# Shaping a minibinder against a DUF2867 domain-containing protein

A lone tryptophan marks one loop of the binding site on our target, a bacterial DUF2867 domain-containing protein. The rest of the site mixes leucines and valines with many arginines.

Target sequence: MLLDELMPEYEFDEVHAICFSATPERALEAAKRATPGEMPLVRLLFAIRSLPARFAGKRGLPSAKTEPLYEQMLAFAFARLAEEPGREVVVGAIGQMWKVRGGIVPVIRDADEFVAFGENGFAKVAMNFSVEHRDGGAELRTETRIRTSDPSSRRNFERYWRVVKPGSAAVRRSWLGAARRRSERGV

Starting binder, 67 residues: GLSKEEEREEILEEYEEFYNFFARAEPEIMADFAENGDEDLEEFAEFFQEAFKAFKKAYKKFLEELE

Predicted structure:
């Protein structure tokens, strides 16, 4: 996996998988094209959290429900780190997720910048979608790996993760479910 | 493809699962954050309570639209 090359060592993780009746290529494409409007839980959570974003001066996010969530992550804080077409995509971000206000989100453009970033006080997040052949279809997997820069950041992220991991899990399942529904609508 | 009714059923299951998570986790999370006293985590716990309140309201509205 490209994810293993980008973050072989990590302190926190989460893995989700779902089986598709579609081909691996269609499953991966569906994950990349799934929109918040197709993810009921994400749509609900986004409506709650998007109220402050409406003051951003960019007309809030009127396209948020109809634009792929994957592309929205790339536009916000995530960078495209690696891709093996039809098999795996990896994105990543760096930040201080445990801070409600004042958290720094370094600008990362590619894998080299992601790997080279070495400042204390941060967590690095890498997330993939990957596909494998299964009898009559495919298995789509998403794995998120997190590594922190120092013991203080590790403690802060651990407390944060305890709260958000179950919610993140629900969001990931909603994403995979939306991808499966999209891929099974035909054509 | 899934029918509109089948899609609606999947959505209900997702909402119920997430609601049950909030309902079980909230008292434990709040007790932990109050005990530890960390300012960043305390602010996050308050945010979590607001999110859960908003989720309950939206979920109730969704259930009403099914009628």
């Amino acid at each position: 996996m490209l994810l293993d090359e980008l973050m072989p060592e990590y302190e926190f993780d989460e893995v989700h998988a779902i089986c598709f009746s579609a081909t691996p290529e269609r499953a991966l494409e569906a994950a990349k094209r799934a929109t918040p409007g197709e993810m009921p839980l994400v749509r609900l959570l986004f409506a709650i959290r998007s109220l402050p974003a409406r003051f951003a001066g960019k007309r809030g996010l009127p396209s948020a429900k109809t634009e792929p969530l994957y592309e929205q992550m790339l536009a916000f804080a995530f960078a495209r780190l690696a891709e093996e077409p039809g098999r795996e995509v990896v994105v990543g971000a760096i930040g201080q997720m445990w801070k409600v206000r004042g958290g720094i989100v370094p600008v990362i453009r590619d894998a080299d910048e992601f790997v080279a970033f070495g400042e204390n006080g941060f967590a690095k997040v890498a997330m993939n979608f990957s596909v494998e052949h299964r009898d009559g279809g495919a298995e789509l997997r998403t794995e998120t790996r997190i590594r922190t820069s120092d013991p203080s950041s590790r403690r802060n992220f651990e407390r944060y993760w305890r709260v958000v991991k179950p919610g993140s899990a629900a969001v990931r399942r909603s994403w995979l479910g939306a991808a499966r529904r999209r891929s099974e609508r035909g054509v | 493809g899934l029918s509109k009714e089948e899609e609606r059923e999947e959505i209900l299951e997702e909402y119920e699962e997430f609601y049950n998570f909030f309902a079980r986790a909230e008292p434990e999370i709040m007790a932990d954050f109050a005990e530890n006293g960390d300012e960043d985590l305390e602010e996050f716990a308050e945010f979590f309570q607001e999110a859960f309140k908003a989720f309950k309201k939206a979920y109730k509205k969704f259930l009403e639209e099914l009628e």

Every structure and outcome here is computed rather than measured, so treat each as a plausible guess.

The binder lays two helices across the site. Initially, its Y15, F18 and F55 meet the hydrophobic patch around target L41 and L44, while its I29, F33, F44 and F48 gather at target V163. Each round mutates the current lead, the best binder so far.

## Round 1

What do E7D and Y15E in the first helix do alongside A54Y in the second?

Prediction: They are predicted to be tolerated, with no clear gain, so the starting design remains the current lead. Binder E15 still touches target L41 and L44 but loses the tyrosine's packing and backbone hydrogen bond with target P40. Binder Y54 reaches target L51 instead of I48, and binder D7 settles against target R181. These gains and losses may cancel.

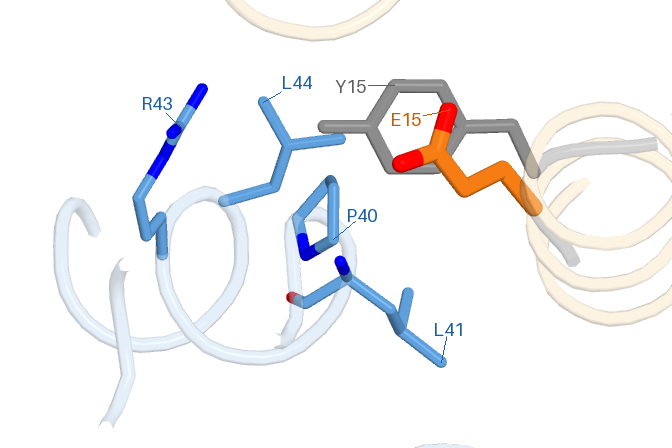
Y15E is shown near target P40, L41, R43 and L44, with the old side chain gray, the new one orange and target residues blue. These views use one predicted model apiece and draw its polar contacts as dashes; the text counts only contacts that most of the models share.

## Round 2

What follows from placing a methionine in each helix, with F33M and L41M?

Prediction: The pair is expected to enhance affinity greatly and is carried forward. Binder M33 gives up the phenylalanine's contact with target V163, while binder M41 lies against target R159 as the leucine did. Elsewhere, binder E14 gains a hydrogen bond to the backbone of target L41, and binder E17 and F21 reach target A170 and V164, though some polar contacts disappear. Flexible methionines may let the helices settle better, but neither can be credited alone.

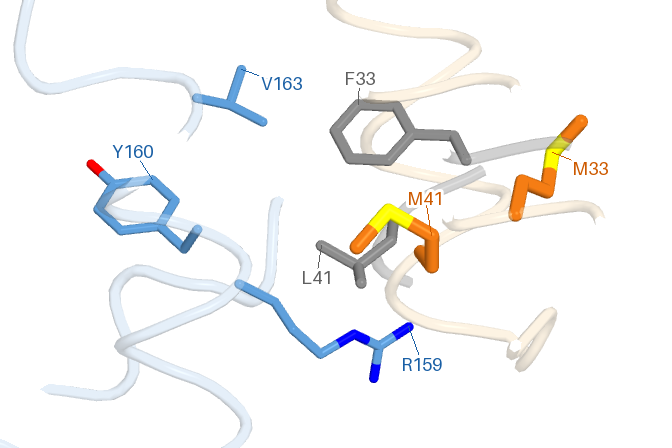
L41M and F33M appear with target R159, Y160 and V163.

## Round 3

How does the binder respond to N36T and D40N, near the turn between its helices?

Prediction: The mutations are predicted to impair binding and are dropped. Binder T36 forms a hydrogen bond to target R159, which the asparagine only grazed. Binder N40 trades a salt bridge with target K99 for a hydrogen bond to the backbone of target W98. The new bonds may not repay the lost charge pair in this setting, though the threonine could equally be responsible.

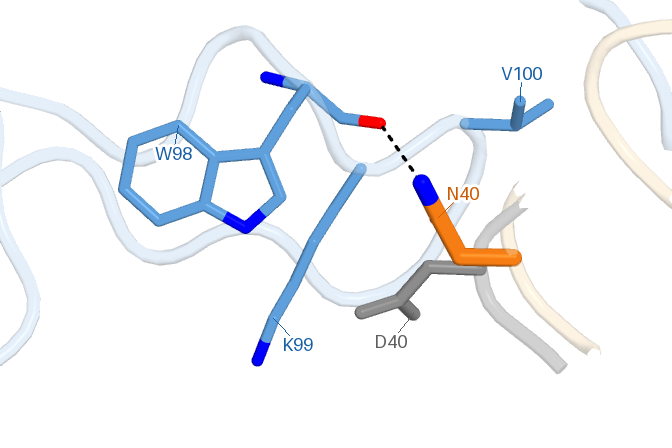
D40N is drawn beside target W98, K99 and V100.

## Round 4

What happens with E10M in the first helix and F55L in the second?

Prediction: This combination is expected to reduce affinity, so the current lead stands. Binder M10 replaces a salt bridge to target R181 with packing against target P40 and R181. Binder L55 keeps target L44 but no longer reaches target I48. Leucine may be too small to span this patch, although the round does not isolate it.

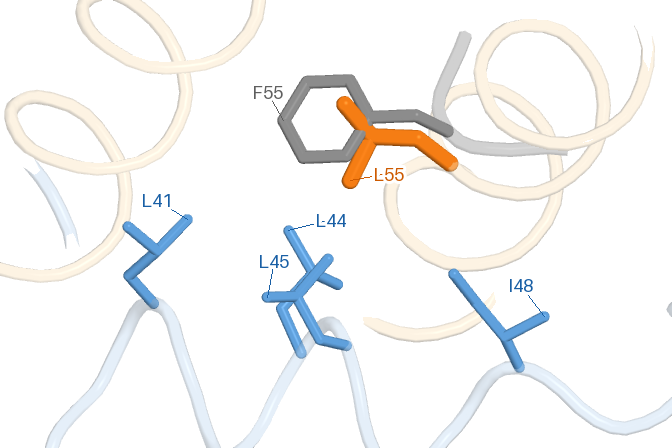
F55L is shown among target L41, L44, L45 and I48.

## Round 5

What about G1Y at the N-terminus, with F18V in the first helix?

Prediction: These are predicted to be severely damaging and are discarded. No reliable bound arrangement emerges. In the current lead, G1 has no lasting target contact, whereas F18 nestles among target L41, L45, G167 and A170. The likelier cause is therefore the loss of a ring that bridges target helices, a distance valine can hardly cover.

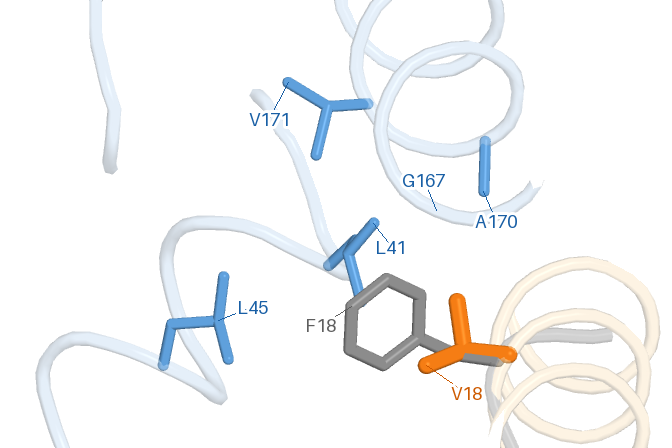
F18V appears with target L41, L45, G167, A170 and V171.

## Round 6

How does E10M fare with E43D and F62V in the second helix?

Prediction: The trio is predicted to improve binding and joins the current lead. Binder M10 again swaps its salt bridge for packing against target R181. Binder D43 forms a salt bridge with target R101, which the longer glutamate only brushed, and binder D40 gains packing against target W98 and K99. Binder position 62 has no persistent contact before or after. The new charge pair plausibly helps, and E10M's presence here casts more suspicion on F55L in round 4.

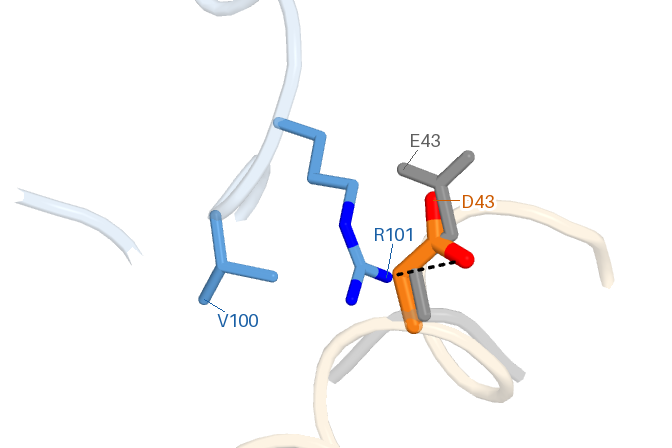
E43D is drawn next to target V100 and R101.

## Round 7

What if three acidic residues turn hydrophobic, through E17V, D32Y and D43W?

Prediction: The mutations are expected to reduce affinity sharply, and none is kept. The variant cannot be placed on the target with confidence. In the current lead, E17, D32 and D43 pair with target R173, R159 and R101, respectively. Removing the acids together probably strips too much complementary charge from the interface.

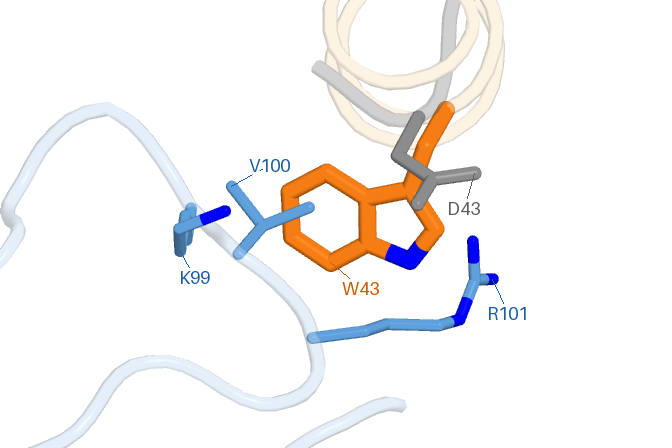
D43W is shown with target K99, V100 and R101, with the variant laid onto the earlier design's pose.

## Round 8

What comes of the nonpolar exchanges M10L, F44L and A51M?

Prediction: They are predicted to be tolerated, leaving the current lead unchanged. Binder F44 lies against target Y160, V163 and V164, but its replacement only skims target V100. Meanwhile, binder L10 touches target P40 as well as R181, and binder M51 reaches target L51 where alanine had no steady partner. The added packing may offset the loss.

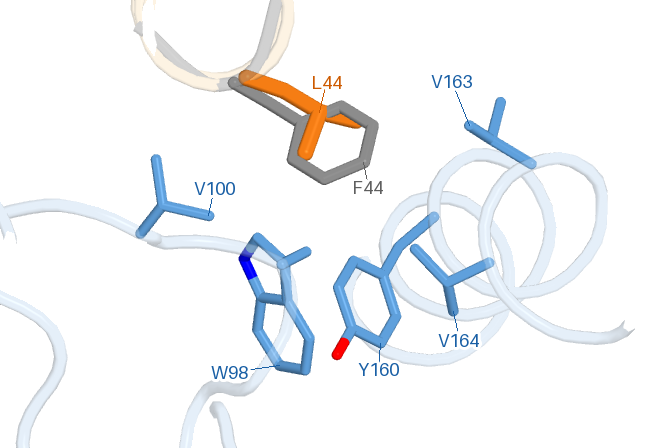
F44L appears among target W98, V100, Y160, V163 and V164.

## Round 9

How do Y15H and F44V, one in each helix, affect the design?

Prediction: The pair is predicted to be damaging and is set aside. Binder H15 retains target L44 but loses target P40 and L41. Binder V44 leaves target Y160, V163 and V164 and merely grazes target W98 and V100. Both hydrophobic patches lose cover, apparently without compensation.

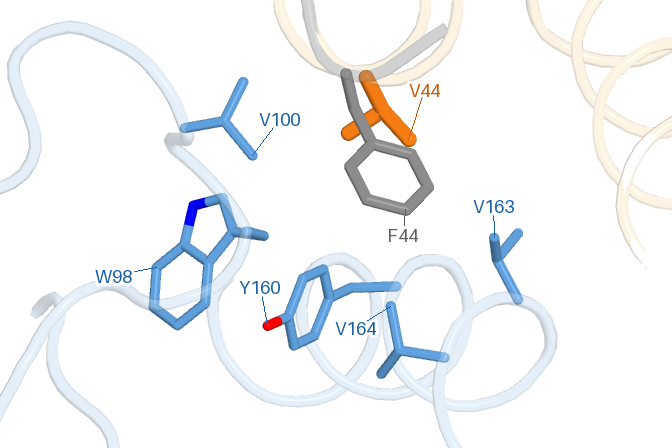
F44V is drawn with target W98, V100, Y160, V163 and V164.

## Round 10

What happens when E14A in the first helix accompanies D40N and A51M?

Prediction: This set is predicted to be advantageous and becomes part of the current lead. Binder A14 loses the hydrogen bond to target S174 but sits against target P40 and L41. Binder M51 adds packing with target I48 and L51, while binder N40 gives up the salt bridge to target K99. Nearby, binder I11 and F55 gain target L44 and L41, respectively, as binder Y15 loses much of its contact. A small residue at 14 and a longer one at 51 may suit this nonpolar surface well enough to outweigh the polar losses.

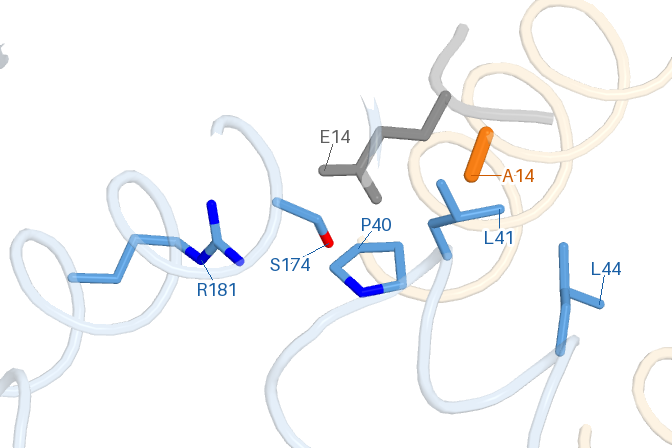
E14A is shown near target P40, L41, L44, S174 and R181.

## Round 11

What is the effect of N36H near the turn, with F44E and F47Y in the second helix?

Prediction: They are predicted to impair binding severely, and the current lead stays. No dependable pose is found, so only the old contacts offer clues. Binder F44 rests on target V100, Y160, V163 and V164, where burying a glutamate's charge would probably be costly. The other mutations may also disturb binder F47's packing against target F55 and V100, or binder N36's backbone hydrogen bond to target R159.

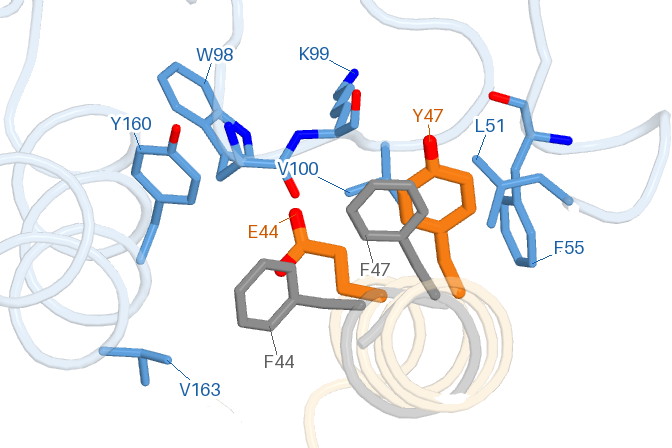
F44E and F47Y are overlaid on the earlier design's pose, near target F55, W98, V100, Y160 and V163.

## Round 12

What if D32Y is combined with M41L and D43E, both returns to starting residues?

Prediction: Affinity is expected to fall steeply, so the variant is dropped. Its position on the target is uncertain. In the current lead, D32 forms a salt bridge with target R159, binder M41 lies against that same arginine, and binder D43 pairs with target R101. Disturbing these arginine partners together may explain the result.

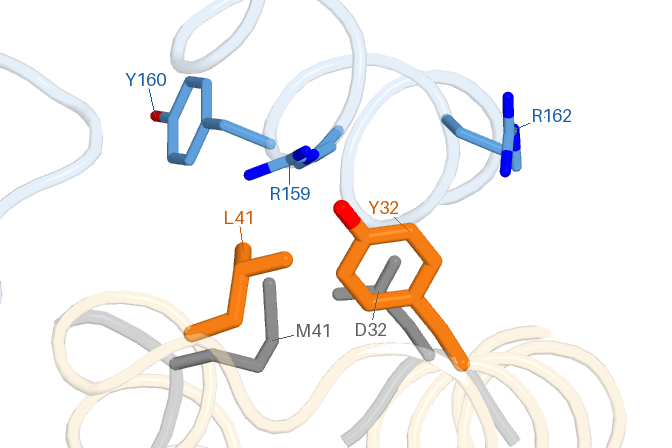
D32Y and M41L appear beside target R159, Y160 and R162.

## Round 13

How do Y15L and D32W in the first helix combine with F44V?

Prediction: Together they are predicted to be highly damaging and are not retained. Again, no trustworthy complex emerges. Binder Y15 hardly touches target L44 by now, so likelier causes are the loss of binder D32's salt bridge to target R159 and of binder F44's packing around target V163. Each variant with an aromatic residue at binder position 32 has fared badly, though always alongside other mutations.

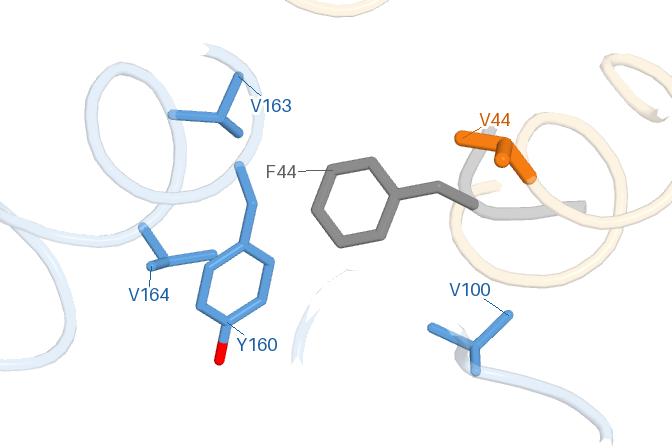
F44V is superimposed on the earlier design's pose, with target V100, Y160, V163 and V164.

## Round 14

What does P27G in the first helix do together with F44L?

Prediction: The pair is expected to enhance affinity and is carried forward. Binder position 27 has no stable target contact with either residue. Binder L44 keeps target Y160 and V163, unlike in round 8, but lets go of target V100 and V164. Binder F48 picks up the latter. The contacts alone do not explain the gain, though removing a helical proline might ease strain.

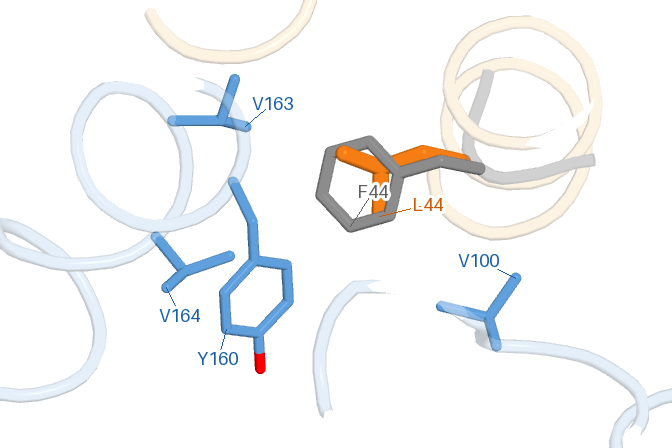
F44L is shown against target V100, Y160, V163 and V164.

## Round 15

What results from E7S and A14T, both in the first helix?

Prediction: They are predicted to impair binding greatly, and the current lead is kept. Binder S7 loses the glutamate's salt bridge with target R43. Binder T14 keeps target P40 and L41 and even adds target L44. The lost charge pair may matter, or the branched threonine may crowd a close approach, but the contacts do not clearly explain so large a drop.

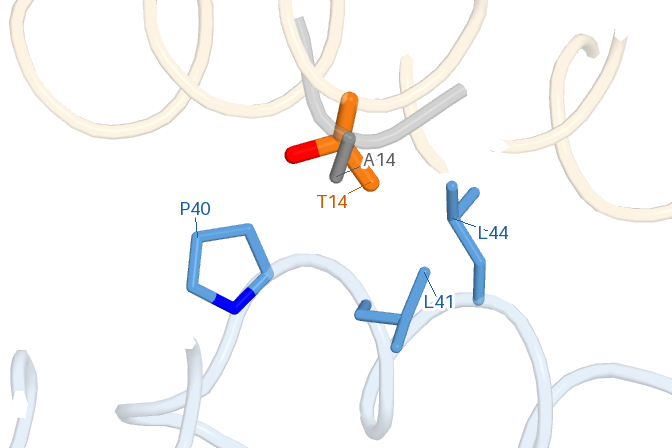
A14T is drawn with target P40, L41 and L44.

## The resulting design

The best design overall comes from round 14. It carries E10M, E14A, P27G, F33M, D40N, L41M, E43D, F44L, A51M and F62V. Its interface is modelled with confidence, and it is predicted to bind far better than the starting design.

Final sequence: GLSKEEEREMILEAYEEFYNFFARAEGEIMADMAENGDENMEDLAEFFQEMFKAFKKAYKKVLEELE

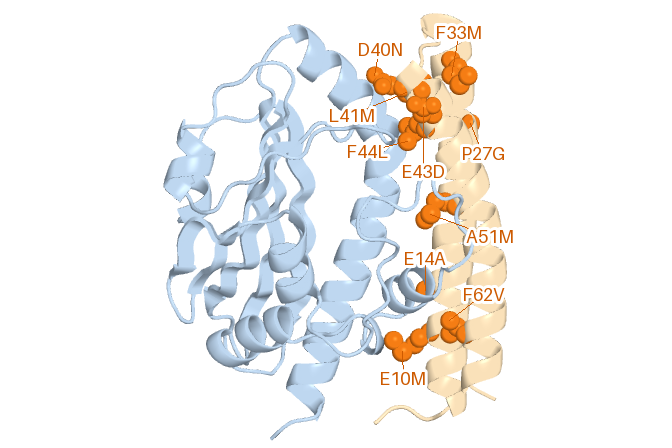
The whole final complex shows the target in pale blue and the binder in pale orange, with side chains that differ from the start as orange spheres.

## What this target wants

The predictions favor hydrophobic cover on two patches, with acidic residues around them. Because the mutations come in groups, each positional preference is an inference.

On the patch running from target P40 to L51, they favor large nonpolar binder residues such as F18, M51 and F55, supported by M10, I11 and a small A14. Around target Y160, V163 and V164, binder F21, I29 and F48 supply the packing, with leucine or phenylalanine at binder position 44. Methionines at binder positions 33 and 41 are favored as a pair.

Among the charged contacts, binder E7, E17, D32 and D43 meet target R43, R173, R159 and R101, respectively. The acids at binder positions 10, 14 and 40 appear dispensable.

The predictions argue against shrinking binder F18 or F55, placing valine or a charge at binder position 44, and exchanging the acids at binder positions 7, 17, 32 and 43 for uncharged side chains, especially bulky aromatic ones.